Engineer: The target is the regulatory protein VirG from Hyphomicrobiales, possibly just one domain of it. The site lies mainly on helices and loops, with some strand, and the binder is a 77-residue minibinder.

Target sequence: MALEAAGEEIIGFEDWKLNLSRRQLLDPEGVEVELTTGEFDMLTTFARHAGRVLTRDVLMELTRGRNLEAFDRTIDAQIVRLRRKIETDPKKPQFIKAVRGVGYVFTAKLD

Starting binder: QNEDEDERELRRKIRDYFEEVREEAEEQGDRGAVRRLIEEDFDYFLFFFAEDYGFSERMVRRLFKIILREFEKRLRQ

Folding the sequences together gives this model.
């Protein structure tokens, strides 16, 4: 099934397809990229707030809820791994960019 | 920031990152994969702490190796 029926919630960015209903990410060639639950939730949060700088506290609250201290340990790992999976060159990120001292912003163009 | 404070903060962050990898590996039932997962991430890890946080690349490389050895020693217990 190349296309899903009407009613699925999909966020497109730069020819990627983030299917919220199926919790599935397809790259621009239509190949599934496997994400952990935390990686999927973080990418969803970024895509829903594209262009908006999200502080670490806001990212923690939006992706994992209220345990900010425990989740702070997780954020760094998830950003590193997510960039590895969706950036053409994770050492020159084009989608998830740091705003040093403030947080992170999703600069991919939404479709 | 002086280098001693940077080093202490970076040690904490590296340990936290390795602990997150350990927790994930245990959830997947593959405790033996921890070192491989950490080493596969090394170049991206170096970039993250050097560029996003602004830590010295040399310090990140040095502390990564030291803390990995410490971490593996604990895993064997």
């Amino acid at each position: 099934m190349a296309l899903e029926a009407a009613g699925e919630e999909i966020i497109g960015f730069e020819d990627w397809k983030l299917n919220l209903s199926r919790r599935q990410l397809l790259d621009p060639e239509g190949v599934e990229v496997e994400l952990t639950t935390g990686e999927f939730d973080m990418l969803t949060t970024f895509a829903r707030h594209a262009g908006r700088v999200l502080t670490r506290d806001v990212l923690m609250e939006l992706t994992r809820g209220r345990n900010l201290e425990a989740f702070d340990r997780t954020i760094d790992a998830q950003i590193v791994r997510l960039r590895r999976k969706i950036e053409t060159d994770p050492k020159k990120p084009q989608f998830i960019k740091a705003v040093r001292g403030v947080g992170y912003v999703f600069t991919a163009k939404l479709d | 920031q002086n280098e001693d404070e940077d080093e202490r903060e970076l040690r904490r962050k590296i340990r936290d990152y390795f602990e997150e990898v350990r927790e994930e590996a245990e959830e997947q039932g593959d405790r033996g994969a921890v070192r491989r997962l950490i080493e596969e991430d090394f170049d991206y890890f170096l970039f993250f702490f050097a560029e996003d946080y602004g830590f010295s690349e040399r310090m990140v490389r040095r502390l990564f190796k030291i803390i990995l050895r410490e971490f593996e020693k604990r895993l064997r217990q």

Analyst: Every structure and outcome here is computed, and none is measured.

Engineer: Does Val21 to Glu, in the binder's first helix, leave the predicted affinity intact?

Analyst: Yes, it is essentially intact. Val21 has no stable contact with the target. Glu21 forms a salt bridge with target Arg81, but binder Glu24 loses its own bridge to that arginine. One ion pair seems simply to replace another, and the starting binder remains the parent sequence.

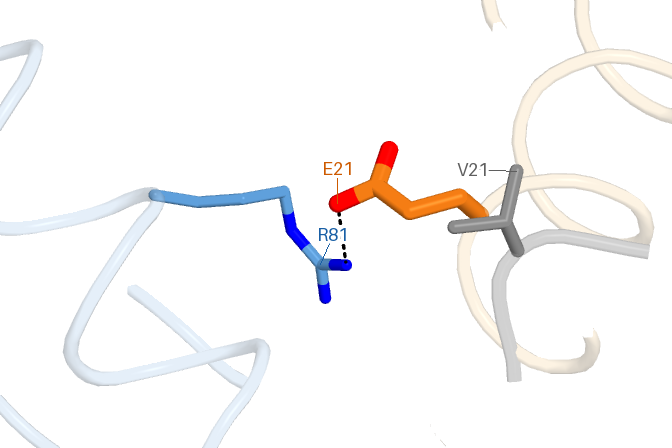
Binder Val21 to Glu beside target Arg81, with the old side chain gray, the new one orange and target residues blue. Each close-up shows one of several predicted models, with close polar atoms joined by dashes; a bond that most other predictions lack is treated as absent in the text.

Engineer: So if I introduce Asp41 to Asn in the binder's second helix, does predicted binding go down?

Analyst: No, it holds about steady. Asp41 makes salt bridges with target Arg81 and Arg84, while Asn41 hydrogen-bonds to Arg84. The amide is neutral but similar in size, which suggests that a well-placed polar group can stand in for the charge. The parent sequence keeps Asp41.

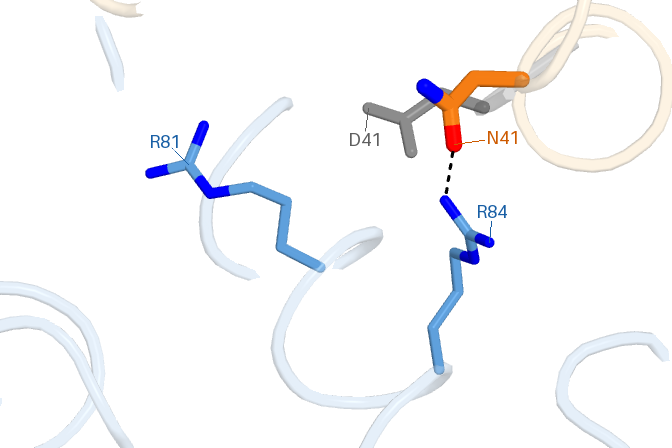
Binder Asp41 to Asn, with target Arg81 and Arg84.

Engineer: Does the Lys13 to Arg variant, in the first helix, retain less predicted affinity than the parent sequence?

Analyst: No, it holds more. Lys13 only grazes target Asp76, whereas Arg13 forms a salt bridge with it. Arginine's broad guanidinium group reaches slightly farther and pairs well with a carboxylate. That apparently outweighs sitting near the positive charge of target Arg56. Arg13 joins the parent sequence.

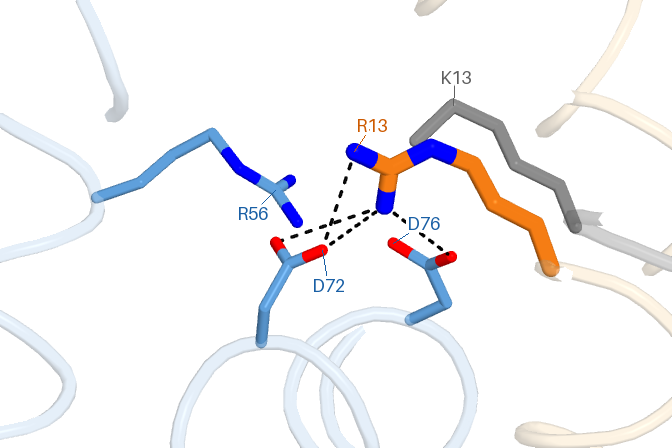
Binder Lys13 to Arg, with target Arg56, Asp72 and Asp76.

Engineer: Tighter or looser binding after Tyr17 to Lys, one turn along that helix?

Analyst: Far looser, in the prediction. Tyr17 rests against target Asp76, Ala77 and Val80, and the lysine variant has no reliable bound arrangement. A flexible, charged chain is probably a poor replacement for a ring covering nonpolar surface, especially among the target's arginines. Tyr17 stays.

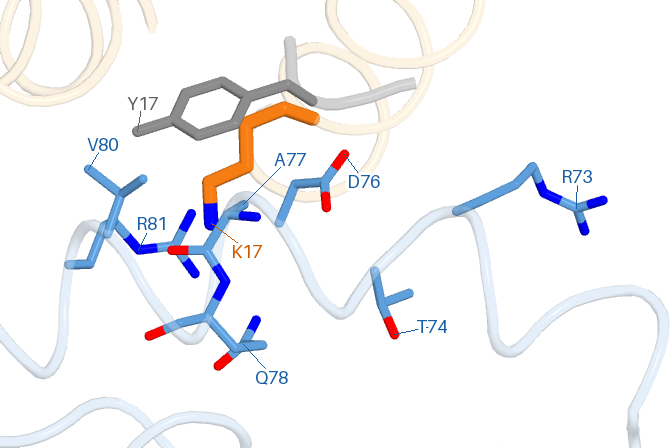
Binder Tyr17 to Lys, laid onto the parent's pose, with target residues including Asp76, Ala77 and Val80.

Engineer: Hypothetically, would Asp16 to Glu, also in the first helix, make this binder worse or better at binding?

Analyst: Worse, as modelled. Both residues lie against target Arg73, but elsewhere binder Phe49 loses its contact with target Asp76. Since the charge is unchanged, the extra methylene may disturb how the helices sit, though that link is indirect. Asp16 is retained.

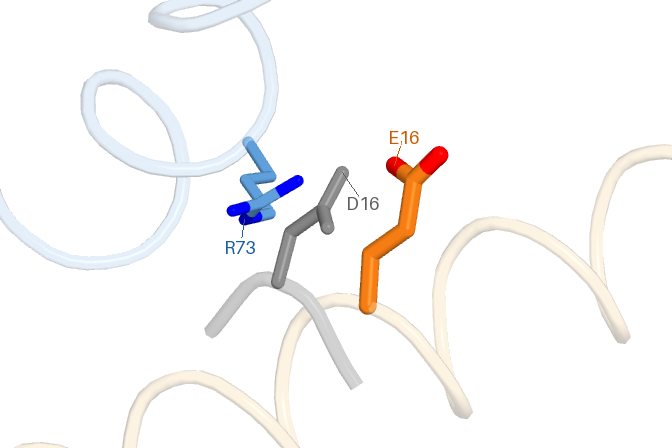
Binder Asp16 to Glu, with target Arg73.

Engineer: Would Phe47 to Thr, in the binder's second helix, be a gain or a loss for binding?

Analyst: A predicted gain. Phe47 leans on Lys91 and Pro93 in a target loop, while Thr47 keeps only the Lys91 contact. A small polar side chain may suit that loop better than a bulky ring, but the contacts alone don't explain the improvement. Thr47 is carried forward with Arg13.

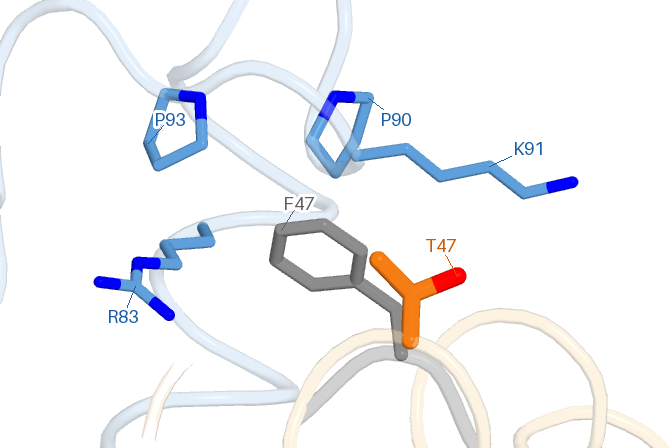
Binder Phe47 to Thr, with target Arg83, Pro90, Lys91 and Pro93.

Engineer: Does Gly54 to Tyr, in the loop after that helix, leave the binder's affinity intact?

Analyst: No, predicted affinity drops. Gly54 hardly reaches target Arg100. Tyr54 settles against it, and binder Glu51 gains a salt bridge to it too, so the contacts don't account for the drop. Glycine allows backbone shapes that other residues resist, and the loop may need that freedom. The parent sequence keeps Gly54.

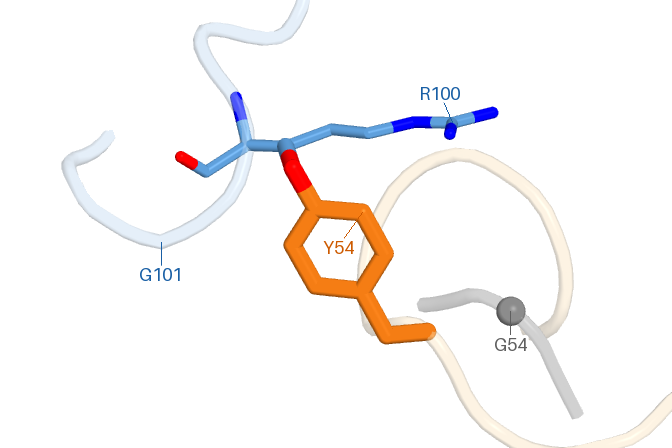
Binder Gly54 to Tyr, with target Arg100 and Gly101.

Engineer: If I introduce Asp52 to Glu in the binder's second helix, does binding go down?

Analyst: Yes, it is predicted to drop sharply. Asp52 forms a salt bridge with target Arg83, touches target Ala98 and hydrogen-bonds to target Tyr104. With Glu52, the binder cannot be placed with confidence. The charge is the same, so those interactions likely depend on exactly where the carboxylate sits. Asp52 stays.

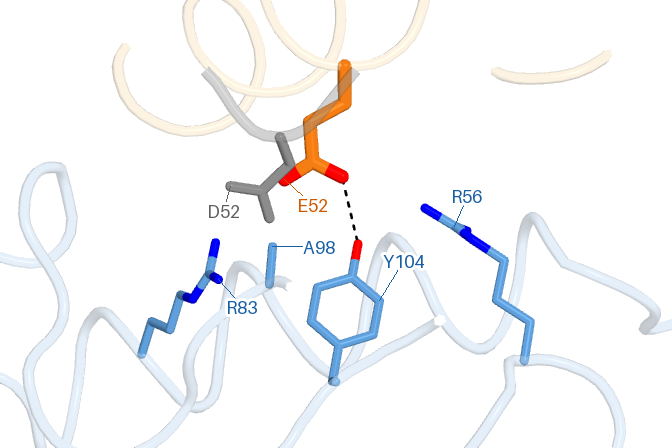
Binder Asp52 to Glu, with target Arg56, Arg83, Ala98 and Tyr104.

Engineer: Does the Arg13 to Asn variant retain less affinity than the parent sequence?

Analyst: Yes, far less by prediction. Arg13 supplies a salt bridge to target Asp76, and with asparagine no dependable complex emerges. Asparagine is shorter than both lysine and arginine and carries no charge, so this position appears to want a long, positive side chain. Arg13 remains.

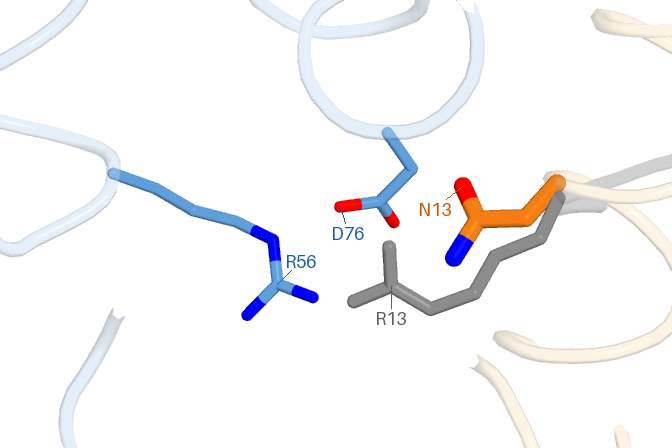
Binder Arg13 to Asn, with target Arg56 and Asp76.

Engineer: Is binding tighter or looser after Asp41 to Ser in the binder?

Analyst: Much looser, as computed. The carboxylate that bridges target Arg81 and Arg84 is gone, and the variant's placement is uncertain. Neutral asparagine is tolerated here, so lost charge is unlikely to be the whole cause. Serine is probably too short to keep a polar link to target Arg84. Asp41 is kept.

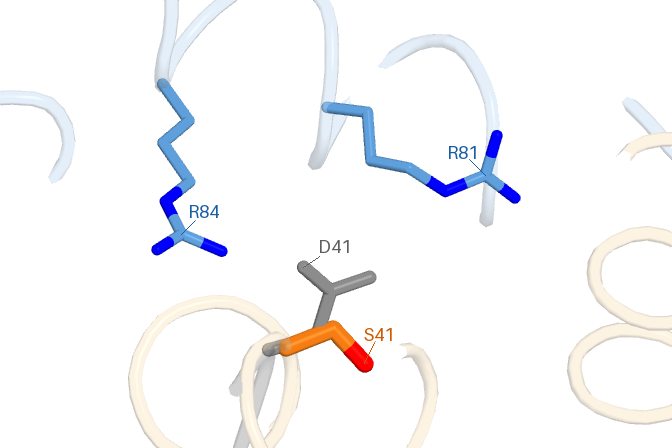
Binder Asp41 to Ser, laid onto the parent's pose, with target Arg81 and Arg84.

Engineer: Would Gln28 to Ala, in the first helix, make this a worse binder or a better one?

Analyst: Neither, going by the prediction. Neither glutamine nor alanine makes a lasting contact with the target here, and both suit a helix, so there is presumably little to gain or lose. The parent sequence is unchanged.

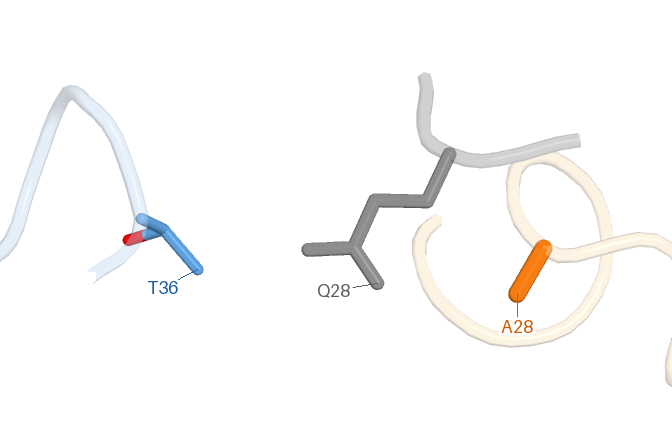
Binder Gln28 to Ala, with target Thr36.

Engineer: Would Asp52 to Leu in the binder be a gain or a loss?

Analyst: A large loss in expected binding, with no trustworthy bound structure. Leucine branches much as aspartate does, but it can neither pair with target Arg83 nor hydrogen-bond to target Tyr104. Similar shape without the polar chemistry seems insufficient, and Asp52 stays.

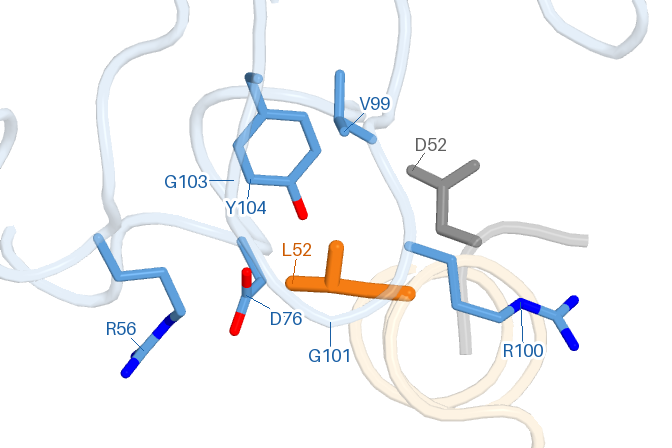
Binder Asp52 to Leu, with target residues including Arg56, Asp76, Arg100 and Tyr104.

Engineer: Does Asp52 to Tyr leave the binder's affinity intact?

Analyst: No, modelled affinity drops, though less than with glutamate or leucine. Tyr52 lies against target Arg56, Ala98, Gly101, Gly103 and Tyr104, and its backbone hydrogen-bonds to that of Gly101. Binder Glu40 and Glu51 gain salt bridges to target Arg84 and Arg83 respectively, and binder Phe48 meets target Tyr104. These may partly make up for aspartate's lost salt bridge and hydrogen bond, but the parent sequence keeps Asp52.

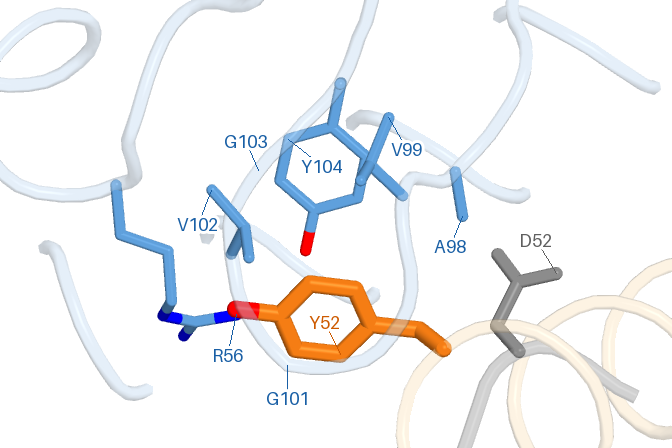
Binder Asp52 to Tyr, with target residues including Arg56, Ala98, Gly101 and Tyr104.

Engineer: So if I put Asp16 to Ser into the binder, does binding go down?

Analyst: No, it is expected to hold roughly steady. Asp16 rests on target Arg73, while Ser16 just brushes target Arg73 and Thr74. Binder Glu23 gains a salt bridge to that arginine and binder Tyr53 gains packing against target Arg56, while binder Glu20 loses contact with target Thr74. Taken with the glutamate variant, this suggests that being short matters more here than being charged. The substitution isn't carried forward.

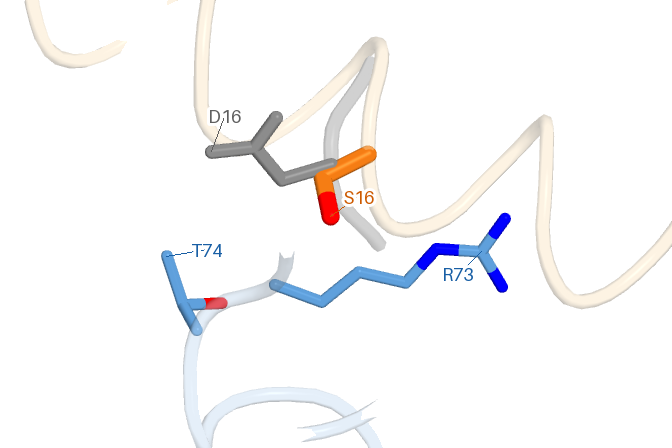
Binder Asp16 to Ser, with target Arg73 and Thr74.

Engineer: Does the Phe48 to Val variant, in the second helix, retain less affinity than the parent sequence?

Analyst: No, it is predicted to hold much more. Val48 touches the same target residues as the ring: Asp76, Ile79 and Val80. Elsewhere, binder Glu40 gains a salt bridge with target Arg84, binder Asp41 meets target Val80, and binder Asp43 meets target Pro90, although binder Thr47 leaves target Lys91. The smaller side chain plausibly lets the helix sit closer while still covering the hydrophobic patch. Val48 enters the parent sequence.

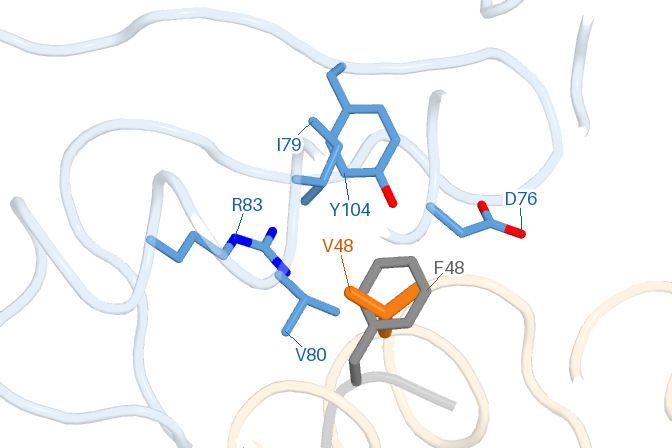
Binder Phe48 to Val, with target Asp76, Ile79, Val80, Arg83 and Tyr104.

Engineer: Tighter or looser after Arg12 to Phe, in the binder's first helix?

Analyst: Predicted binding is looser. Arg12 forms a salt bridge with target Asp72, and Phe12 finds no consistent partner. Binder Phe45 gains contact with target Val80, but binder Glu20, Thr47 and Tyr53 lose their packing against target Thr74, Pro93 and Arg56 respectively. The missing ion pair is a likely cause, perhaps along with those shifts. Arg12 stays.

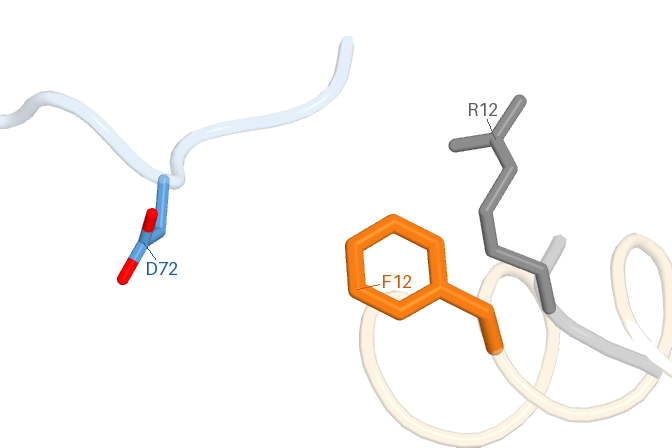
Binder Arg12 to Phe, with target Asp72.

Engineer: Which design comes out best overall?

Analyst: The one combining Lys13 to Arg, Phe47 to Thr and Phe48 to Val. It is predicted to bind far better than the starting binder, and its interface is modelled with confidence.

Final binder: QNEDEDERELRRRIRDYFEEVREEAEEQGDRGAVRRLIEEDFDYFLTVFAEDYGFSERMVRRLFKIILREFEKRLRQ

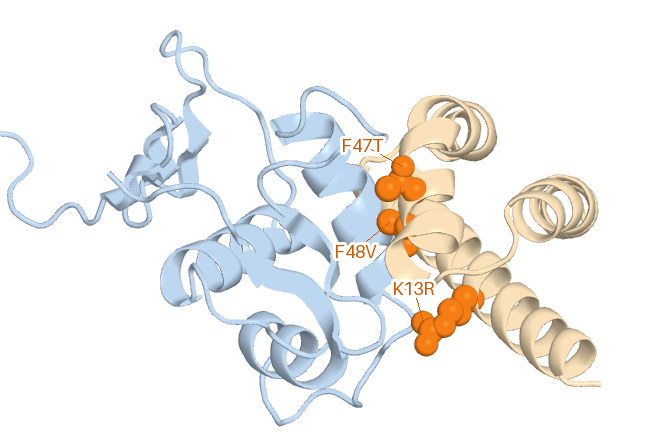
The whole final complex, with the target pale blue, the binder pale orange and the side chains that differ from the start as orange spheres.

Engineer: What does this target want from a binder?

Analyst: On the binder's first helix, the predictions favor arginines at 12 and 13. In the final complex both pair with target Asp72, and Arg13 also pairs with target Asp76. They favor a short residue at 16 and tyrosine at 17, over target Ala77 and Val80. Binder Glu20, Glu23 and Glu24 meet target Arg73 or Arg81, though no variant substitutes them.

On the second helix, they favor aspartate or asparagine at 41, facing target Arg84, and aspartate specifically at 52, facing target Arg83 and Tyr104. Smaller residues do better than phenylalanine at 47 and 48: threonine, which in the final complex hydrogen-bonds to the backbone of target Pro90, and valine, against target Ile79 and Val80. Binder Tyr44 and Tyr53 also line the interface but are untested.

The predictions argue against lysine at binder position 17, asparagine at 13, serine at 41, and glutamate or leucine at 52 most strongly. Phenylalanine at 12, glutamate at 16 and tyrosine at 52 or 54 also cost expected binding, even where a larger side chain adds contacts.